# Editing an antibody Fv against PF1875

A tyrosine on a β-strand stood out among the aliphatic and charged side chains of this site on PF1875, a putative type 4B encapsulin shell protein from Pyrococcus furiosus. All structures and binding outcomes here were predicted by computer rather than measured.

Target sequence: MENNNIMSQVKEIIEAAIKELEDDGFEPDIILAGPIFIRYLPEDVRLKVYEIEELGSDAIIADSKYLGQIKKAAKRISIDPLLQEKEWEKIIEEIPTQE

Starting antibody Fv: VH: EVQLVESGGGLVQPGGSLRLSCAASGFIFELYDMNWVRQAPGKGLEWVGEIRSELKGGTTHYAESVKGRFTISRDDSKNSLYLQMNSLKTEDTAVYYCARLKTYFPFLPNPSVWKSPWGQGTTVTVSS VL: DIVMTQTPLSLSVTPGQPASISCKSSQSLVDLDGDNLLNWVLQKPGQSPQRLIYEASNRDSGVPDRFSGSGSGTDFTLKISRVEAEDVGVYYCMQTLTPPTFGQGTKLEIK

The two are predicted to dock like this:
């Protein structure tokens, strides 16, 4: 239930990054993703997936033709903001209500 | 630690062949384009060729002086770069280095901006 | 191929004095990001080459701040504000916009 909600938001983040790269004239075709990021990766992603341990909760969507040379041809994204938002929601629900 | 270690150098006669190896460690080898650079005795650095990451199609490029005689290959499963040298000439006598020459931006897993590793080199002598 | 031309080819400097090395490329070294793909490489006596400067002006980690790079397009300069004995060696400029090419090298010696 929580994973499905995060996966939907991750899909939106990925699609936005792809569109930004395409608007700049690039053809993103790969995603380098940390193991935490991969847990929430939608099954219908059309990018070739590489798991990179050091990325953790982050991923890099890139046009492979320019990987490592052109900064604009890649976008780094993270699920940390989504995970931190869920943590805050749990903390707020546990605060006693004053009467 | 990032390391590159060359091996396979030696003495060979003109017309002979030799295969150099370069072992990589401390970085995700498959992400990077790799290069061979040589230095003849008392001379400057001369680029020999490159092999690009398989992510970029694994293509090779060579200096005109070695084209058709030298072949660069890589085995990402062994973190290894190779240089096959055929039809060797006395002019090919040099120290051969493997190196990661390109700057890679800092959001990649290894911060390539801080490192441009070169190996210690391996000596090839082509002499009668 | 992009031709890299260094001047001077040899420098002899009193310790504590500045040094300056010029590098000119036959074509602009500016990439799609607007970065200059010019590197400075030092080879100390008996050692492997090591990069000092990347993208024209950025020092690699551990490089003393007395080294500075500048320039853009086709004209680049490496400066050493106060030369020390450990700075001896051969300095090369190298471009990576296309298949790499090196300048001829500049030998730095101490008087």
């Amino acid at each position: 239930m929580e994973n499905n909600n995060i996966m939907s938001q991750v899909k939106e983040i990925i699609e936005a990054a792809i569109k930004e790269l395409e608007d700049d004239g690039f053809e993103p075709d790969i995603i380098l993703a940390g193991p935490i990021f991969i847990r929430y990766l939608p099954e219908d992603v059309r990018l070739k997936v590489y798991e990179i341990e050091e990325l953790g909760s982050d991923a890099i969507i890139a046009d492979s033709k320019y990987l490592g040379q052109i900064k604009k041809a890649a976008k780094r994204i993270s699920i940390d903001p989504l995970l931190q938002e869920k943590e805050w929601e749990k903390i707020i629900e546990e605060i006693p209500t004053q009467e | 630690e990032v390391q590159l270690v060359e091996s396979g150098g030696g003495l060979v006669q003109p017309g002979g062949s030799l295969r150099l190896s370069c072992a990589a460690s401390g970085f995700i080898f498959e992400l990077y384009d790799m290069n061979w650079v040589r230095q003849a005795p008392g001379k400057g650095l001369e680029w020999v060729g490159e092999i690009r990451s398989e992510l970029k199609g694994g293509t090779t490029h060579y200096a005109e002086s070695v084209k058709g005689r030298f072949t660069i290959s890589r085995d990402d499963s062994k973190n290894s770069l190779y240089l096959q040298m055929n039809s060797l000439k006395t002019e090919d006598t040099a120290v051969y280095y493997c190196a990661r020459l390109k700057t890679y931006f800092p959001f990649l897993p290894n911060p390539s901006v801080w490192k441009s590793p070169w190996g210690q080199g391996t000596t090839v002598t082509v002499s009668s | 191929d992009i031709v890299m031309t260094q001047t001077p080819l040899s420098l002899s400097v009193t310790p504590g004095q500045p040094a300056s090395i010029s590098c000119k490329s036959s074509q602009s070294l500016v990439d799609l990001d607007g970065d200059n793909l010019l590197n400075w490489v030092l080879q100390k006596p008996g050692q492997s080459p090591q990069r000092l400067i990347y993208e024209a002006s950025n020092r690699d980690s551990g490089v003393p701040d007395r080294f500075s790079g500048s320039g853009s397009g086709t004209d680049f300069t490496l400066k050493i504000s106060r030369v020390e004995a450990e700075d001896v060696g051969v300095y090369y400029c190298m471009q990576t916009l296309t298949p790499p090419t090196f300048g001829q090298g500049t030998k730095l010696e101490i008087k």

Numbering is sequential along each chain and follows no antibody scheme. Initially, CDR-H3 lay across the target's Gly68–Lys71 loop and nearby helix and strands, CDR-H2 met target Tyr50 and Leu67, and CDR-L1 gathered around target Ile70 and Lys71. Each candidate was built on and compared with the template, the best design so far, and its edits were carried forward only where stated.

## Heavy-chain Pro109→Arg

Once Pro109→Arg was introduced in CDR-H3, the predicted interaction weakened. The proline had rested against Glu54 and Leu55 of the target helix, whereas arginine only grazed target Arg76, and the pose shifted. A compact ring probably suited this spot better than a long, charged chain.

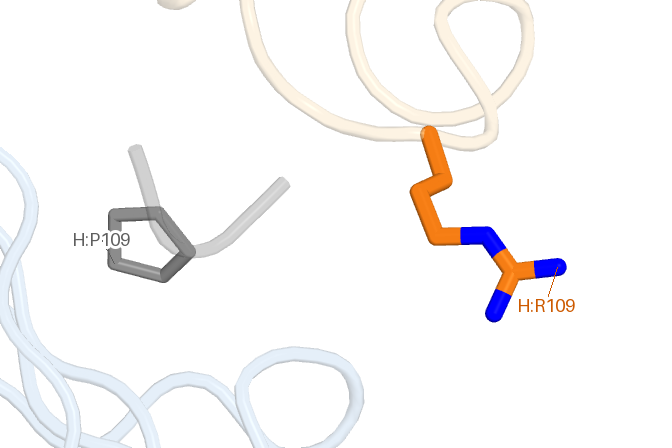
Heavy-chain Pro109→Arg, with the old binder laid onto the new pose, the old side chain gray and the new orange; target residues, blue elsewhere, are too distant to appear. In every panel, a dashed line is a polar contact in that particular model; some don't hold up in repeat predictions, and the text doesn't count them.

## Heavy-chain Phe105→Tyr

After Phe105→Tyr in CDR-H3, predicted affinity was lower. Phenylalanine had lain along target Gly68 through Lys71, but tyrosine kept only Lys71 as the binder moved. The added hydroxyl may have been hard to accommodate where the nonpolar ring had fitted.

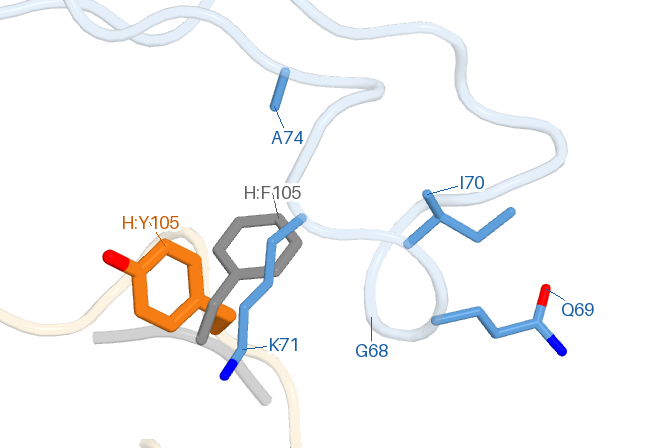
Heavy-chain Phe105→Tyr beside target Gly68–Lys71 and Ala74.

## Heavy-chain Thr103→Ser and Leu108→Ser

With Thr103→Ser and Leu108→Ser in CDR-H3, modelled recognition was far poorer. Position 103 stayed marginal, near target Gly68. At 108, light contact with a patch including target Leu32, Ile60 and Leu67 gave way to a hydrogen bond with target Arg76. Losing nonpolar bulk may have hurt, though neither edit was isolated.

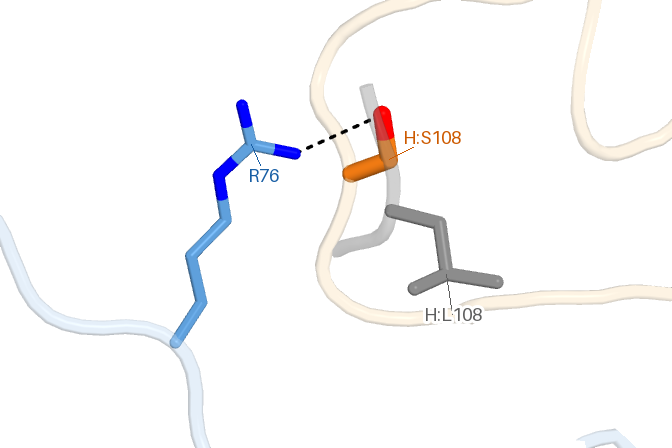
Heavy-chain Leu108→Ser with target Arg76, the old binder overlaid on the new pose.

## Heavy-chain Leu55→Val and Lys56→Pro

Together, Leu55→Val and Lys56→Pro in CDR-H2 slightly boosted predicted affinity, and this candidate became the template. Valine met target Ser64 in place of Tyr50 and Leu67. Proline gave up the lysine's hydrogen bond to the target Leu67 backbone and settled against Ser64 and Lys65.

Elsewhere, heavy-chain Glu30 gained a salt bridge to target Lys48 and a hydrogen bond to target Tyr50, while heavy-chain Phe105 left target Gln69–Lys71. Proline may have stiffened CDR-H2 usefully, but the pairing left the credit unassigned.

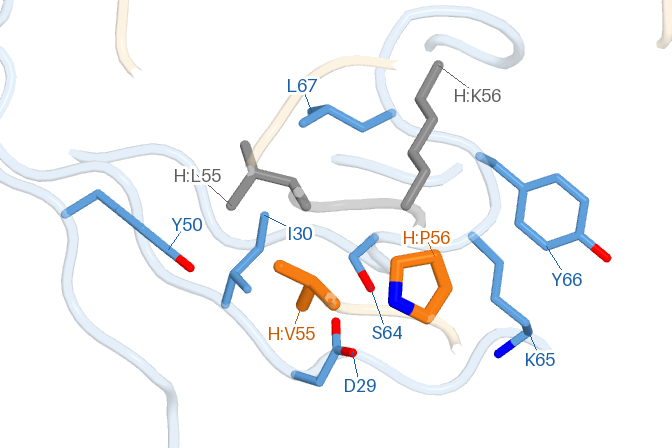
Heavy-chain Leu55→Val and Lys56→Pro near target Tyr50 and Ser64–Leu67.

## Heavy-chain Lys102→Asn

The outcome of Lys102→Asn in CDR-H3 was a predicted loss of binding. Lysine had leaned on target Gln69, while the shorter asparagine only brushed Gly68. Heavy-chain Glu30 also lost its salt bridge and hydrogen bond, so the lysine's reach may have helped seat the wider interface.

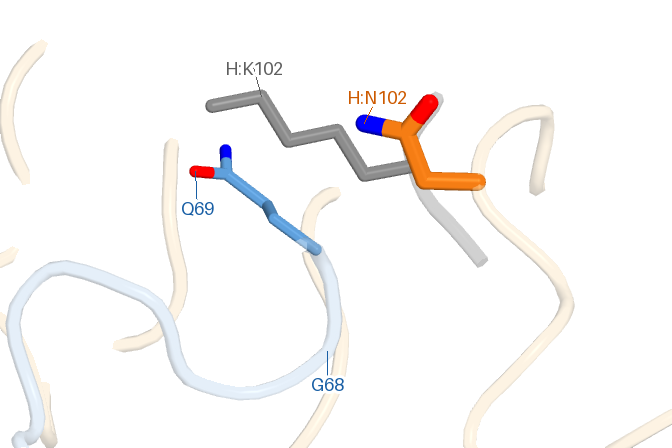
Heavy-chain Lys102→Asn beside target Gly68 and Gln69.

## Heavy-chain Glu30→Met and Phe107→Trp

Once Glu30→Met in CDR-H1 and Phe107→Trp in CDR-H3 were introduced, the modelled interaction persisted at about the same strength. Methionine surrendered the polar bonds to target Lys48 and Tyr50. In a shifted pose, position 107 exchanged target Ile60 and Arg76 for Leu32 and Leu67. New hydrophobic packing may have offset the polar losses.

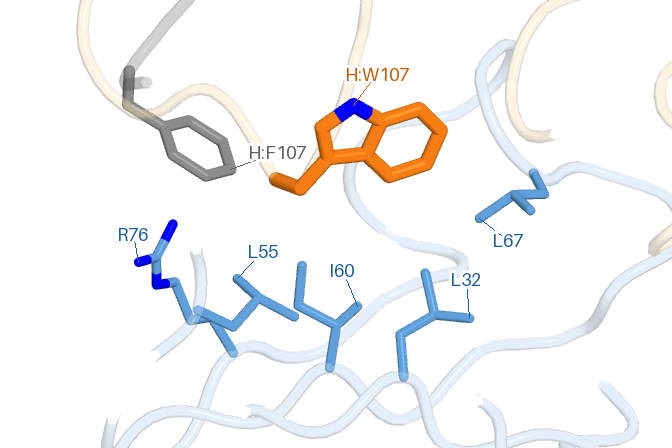
Heavy-chain Phe107→Trp among target Leu32, Ile60, Leu67 and Arg76, with the old binder overlaid.

## Heavy-chain Pro56→Glu and Asn110→His

After Pro56→Glu in CDR-H2 and Asn110→His in CDR-H3, computed affinity was lower. Histidine preserved the asparagine's packing and hydrogen bond with target Glu54. Glutamate stayed against target Ser64 and Lys65 and bonded to the latter's backbone, while heavy-chain Arg52 lost its own bond there. Such similar contacts did not explain the decline.

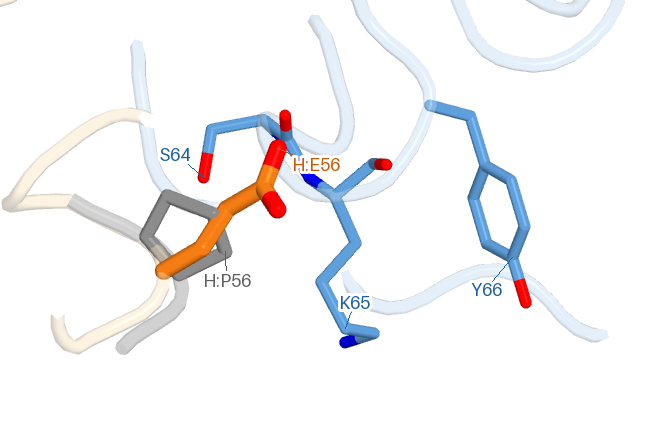
Heavy-chain Pro56→Glu beside target Ser64, Lys65 and Tyr66.

## Heavy-chain Pro56→Lys and Leu108→Ser

In the candidate carrying Pro56→Lys and Leu108→Ser, predicted recognition was poorer. Lysine left target Ser64 and Lys65 to return to Leu67. Heavy-chain Leu108 had by then nestled against target Leu55 and Ile60, and serine found no stable partner. The pose moved and heavy-chain Glu30 lost its polar bonds. Lost rigidity, lost hydrophobic contact or both could have been responsible.

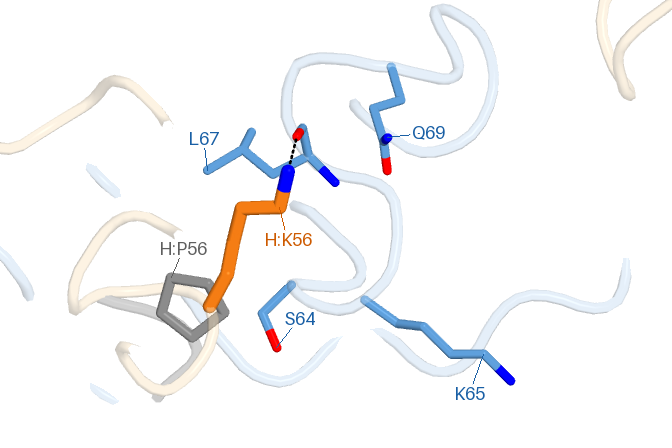
Heavy-chain Pro56→Lys near target Ser64, Lys65 and Leu67, with the old binder overlaid.

## Light-chain Asp33→Trp

The Asp33→Trp edit in CDR-L1 compromised predicted affinity. Aspartate had hydrogen-bonded to the backbone of target Lys71 and Lys72. Tryptophan touched target Phe26, Ile70 and Lys72 but made neither bond, and two CDR-L1 neighbours came away from target Ile70. Bulk seemed a poor substitute for a carboxylate that could accept backbone hydrogen bonds.

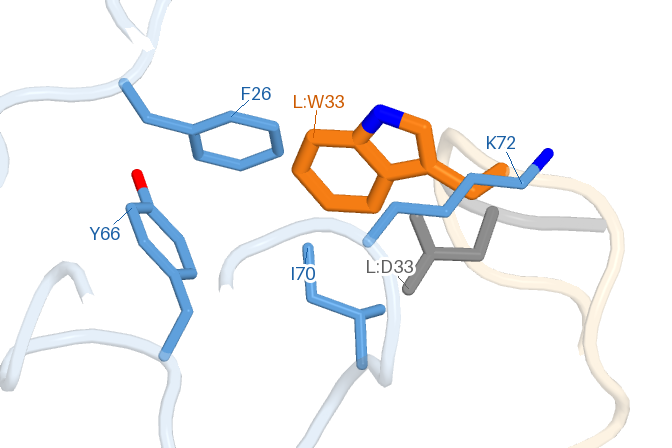
Light-chain Asp33→Trp near target Phe26, Ile70 and Lys72, with the old binder overlaid.

## Light-chain Asp31→Asn

The outcome of Asp31→Asn in CDR-L1 was a predicted gain in binding, and the edit joined the template. Aspartate had simply rested on target Ile70, whereas asparagine hydrogen-bonded to the backbone of target Gln69. An amide can donate a hydrogen bond where a carboxylate cannot, which plausibly explained the benefit. Heavy-chain Lys102 and Phe107 also gained packing against target Gly68 and Arg76, respectively.

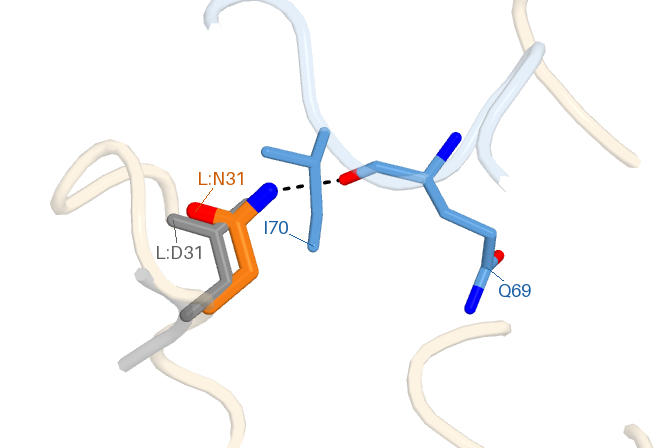
Light-chain Asp31→Asn beside target Gln69 and Ile70.

## Heavy-chain Tyr104→Leu

Once Tyr104→Leu entered CDR-H3, the computed interaction weakened sharply. Tyrosine had covered target Leu67 and Gly68; leucine sat over Gly68 and Gln69 instead, and heavy-chain Glu30 lost its polar bonds. Glycine leaves the backbone exposed, and a flat ring probably lay against it better than a branched chain.

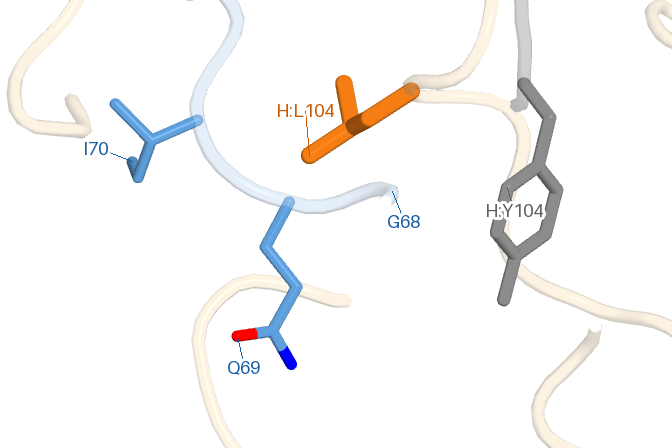
Heavy-chain Tyr104→Leu near target Gly68, Gln69 and Ile70, with the old binder overlaid.

## Heavy-chain Val55→Ser

After Val55→Ser in CDR-H2, expected affinity was lower. Serine traded valine's packing against target Ser64 for a hydrogen bond to target Tyr50. That bond would have to compete with water, and apparently did not repay the lost nonpolar surface.

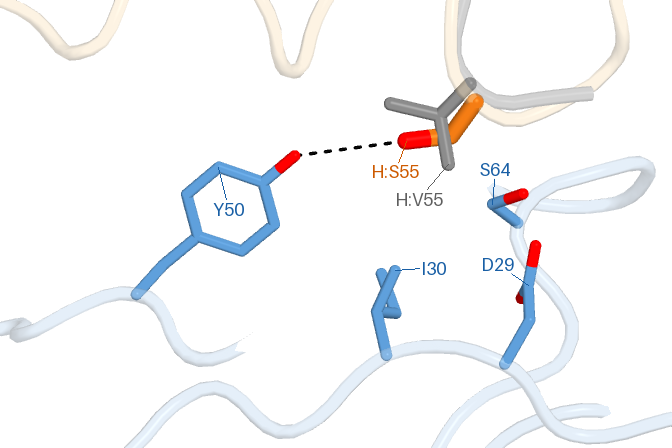
Heavy-chain Val55→Ser among target Asp29, Ile30, Tyr50 and Ser64.

## Heavy-chain Arg52→Thr

In the Arg52→Thr candidate, modelled recognition was essentially intact, and the template stayed. This CDR-H2 arginine had reached the backbone of target Lys65, while the short threonine made no lasting contact. Either that hydrogen bond mattered little or new packing compensated, such as heavy-chain Phe105 against target Ala74.

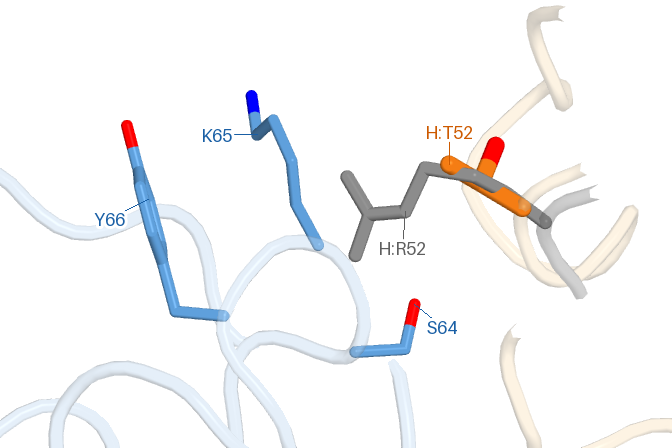
Heavy-chain Arg52→Thr near target Ser64, Lys65 and Tyr66.

## Light-chain Leu97→Asn

The Leu97→Asn edit in CDR-L3 left predicted affinity about level. Leucine had bonded through its backbone to target Gln69, and asparagine held no consistent contact. Hydrogen bonds gained elsewhere, including one from heavy-chain Ser112 to target Glu54, may have balanced the loss.

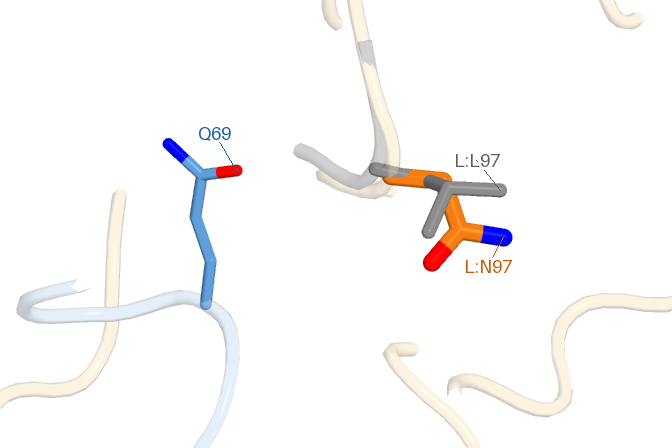
Light-chain Leu97→Asn beside target Gln69.

## Heavy-chain Val113→Phe

Val113→Phe in CDR-H3 brought no real change in computed binding. Valine had only skimmed target Glu54, and the larger ring reached target Ile52. However, heavy-chain Leu31, Phe107 and Leu108 each lost some packing, suggesting that contact had merely been redistributed.

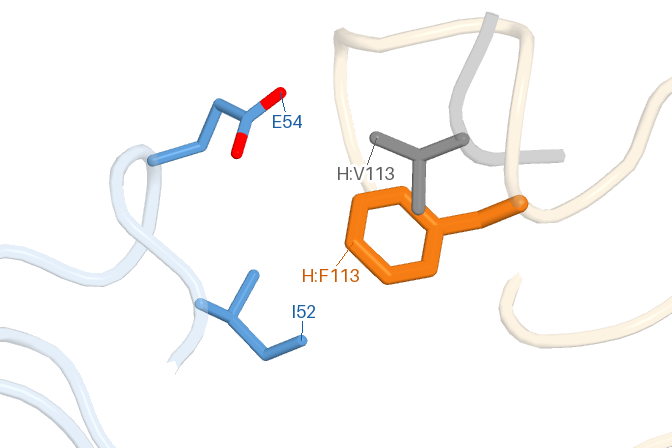
Heavy-chain Val113→Phe beside target Ile52 and Glu54.

## Heavy-chain Arg52→Lys and Phe105→Asp

Once Arg52→Lys and Phe105→Asp were introduced, the predicted interaction weakened greatly. Lysine lost the arginine's bond to target Lys65. In the template, the phenylalanine occupied the hydrophobic patch of target Leu32, Ile60 and Leu67; aspartate found no hold there, and the pose shifted. A charge facing that patch was a plausible cause, though the edits were not separated.

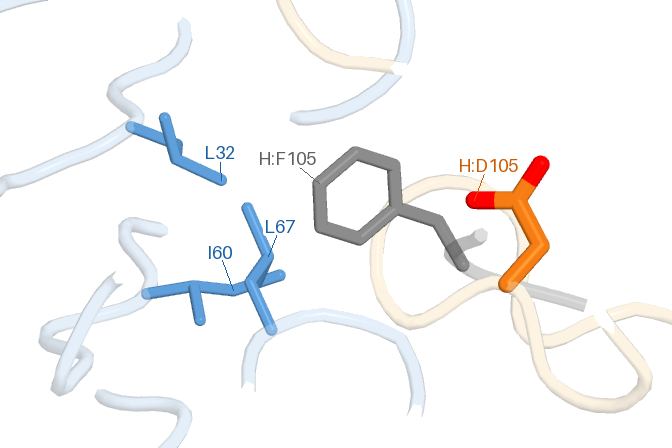
Heavy-chain Phe105→Asp with target Leu32, Ile60 and Leu67.

## Heavy-chain Phe105→Val

After Phe105→Val alone, modelled affinity was much lower. Valine retained target Leu67 but fell short of Leu32 and Ile60, and heavy-chain Lys102 and Tyr104 lost contacts with the target loop. Hydrophobicity alone seemed insufficient without the ring's size and shape.

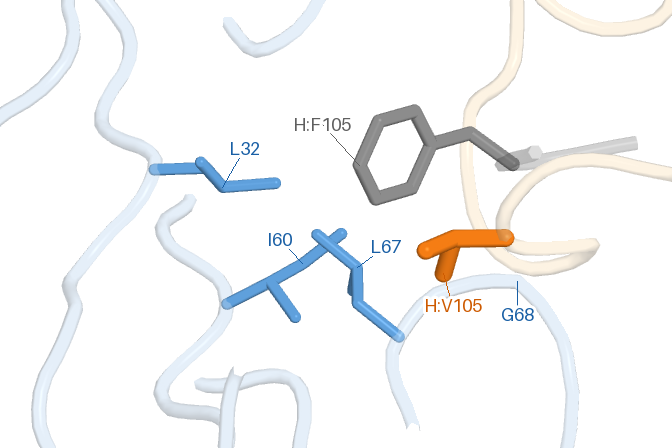
Heavy-chain Phe105→Val with target Leu32, Ile60, Leu67 and Gly68.

## Heavy-chain Val55→Leu

Val55→Leu slightly boosted predicted affinity and was carried into the template. The restored CDR-H2 leucine kept target Ser64 and extended to target Ile30 and Tyr50 without disturbing other contacts. Its extra carbon probably filled the space better, which also hinted that the earlier paired gain owed more to heavy-chain Pro56 than to valine.

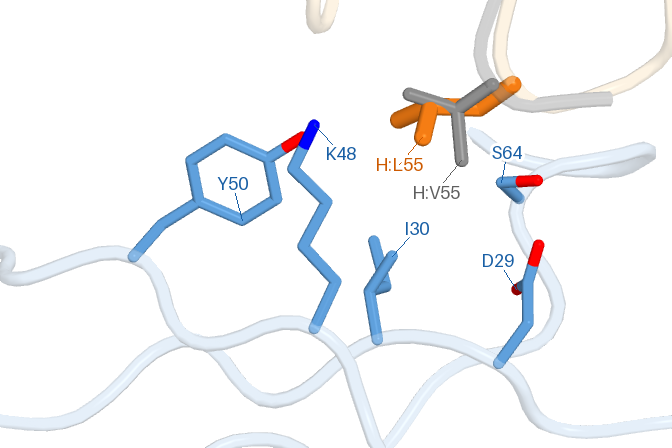
Heavy-chain Val55→Leu among target Ile30, Tyr50 and Ser64.

## Heavy-chain Thr103→Gln and light-chain Asp33→Val

The outcome of heavy-chain Thr103→Gln with light-chain Asp33→Val was a large predicted loss of binding. Glutamine, like threonine, hardly reached target Gly68. Valine lay against target Ile70 and Lys72 but forfeited aspartate's bonds to the Lys71 and Lys72 backbone. That echoed the tryptophan candidate at this position, although glutamine may also have contributed.

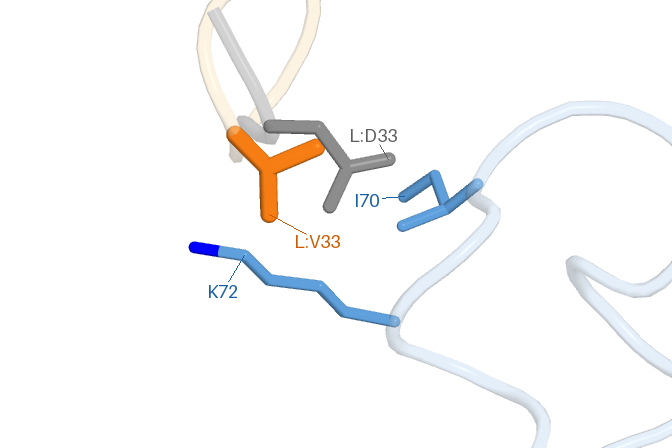
Light-chain Asp33→Val near target Ile70 and Lys72, with the old binder overlaid.

## Heavy-chain Lys56→Pro and light-chain Asp31→Asn in the complex

The best design was the Val55→Leu candidate, which differed from the start only by heavy-chain Lys56→Pro and light-chain Asp31→Asn. It was predicted to bind far better than the starting Fv, with a confidently modelled interface.

Final sequence: VH: EVQLVESGGGLVQPGGSLRLSCAASGFIFELYDMNWVRQAPGKGLEWVGEIRSELPGGTTHYAESVKGRFTISRDDSKNSLYLQMNSLKTEDTAVYYCARLKTYFPFLPNPSVWKSPWGQGTTVTVSS VL: DIVMTQTPLSLSVTPGQPASISCKSSQSLVNLDGDNLLNWVLQKPGQSPQRLIYEASNRDSGVPDRFSGSGSGTDFTLKISRVEAEDVGVYYCMQTLTPPTFGQGTKLEIK

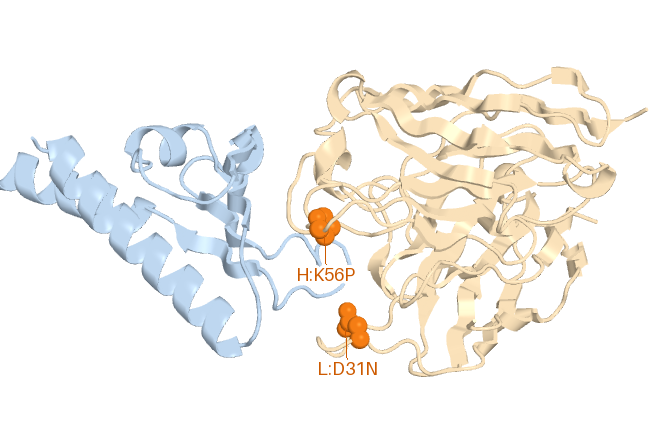
The whole final complex, with the target pale blue, the binder pale orange and the side chains changed from the start as orange spheres.

The predictions favored aromatic rings in CDR-H3: heavy-chain Phe105 on target Leu32, Ile60 and Leu67, and heavy-chain Tyr104 over target Leu67 and Gly68. Around them, they preferred the long heavy-chain Lys102 beside target Gln69, compact heavy-chain Pro109 against the helix, and probably a nonpolar heavy-chain Leu108. In CDR-H2, they ranked leucine above valine above serine at position 55, with proline next to it. Along the target's Gln69–Lys72 backbone, they favored small hydrogen-bonding partners, namely light-chain Asn31 and Asp33.

Heavy-chain positions 52 and 113 and light-chain position 97 each tolerated the single edit tried. The predictions argued against shrinking either ring, adding polarity at heavy-chain 105, putting hydrophobic side chains at light-chain 33, or trading nonpolar packing for a lone serine hydrogen bond.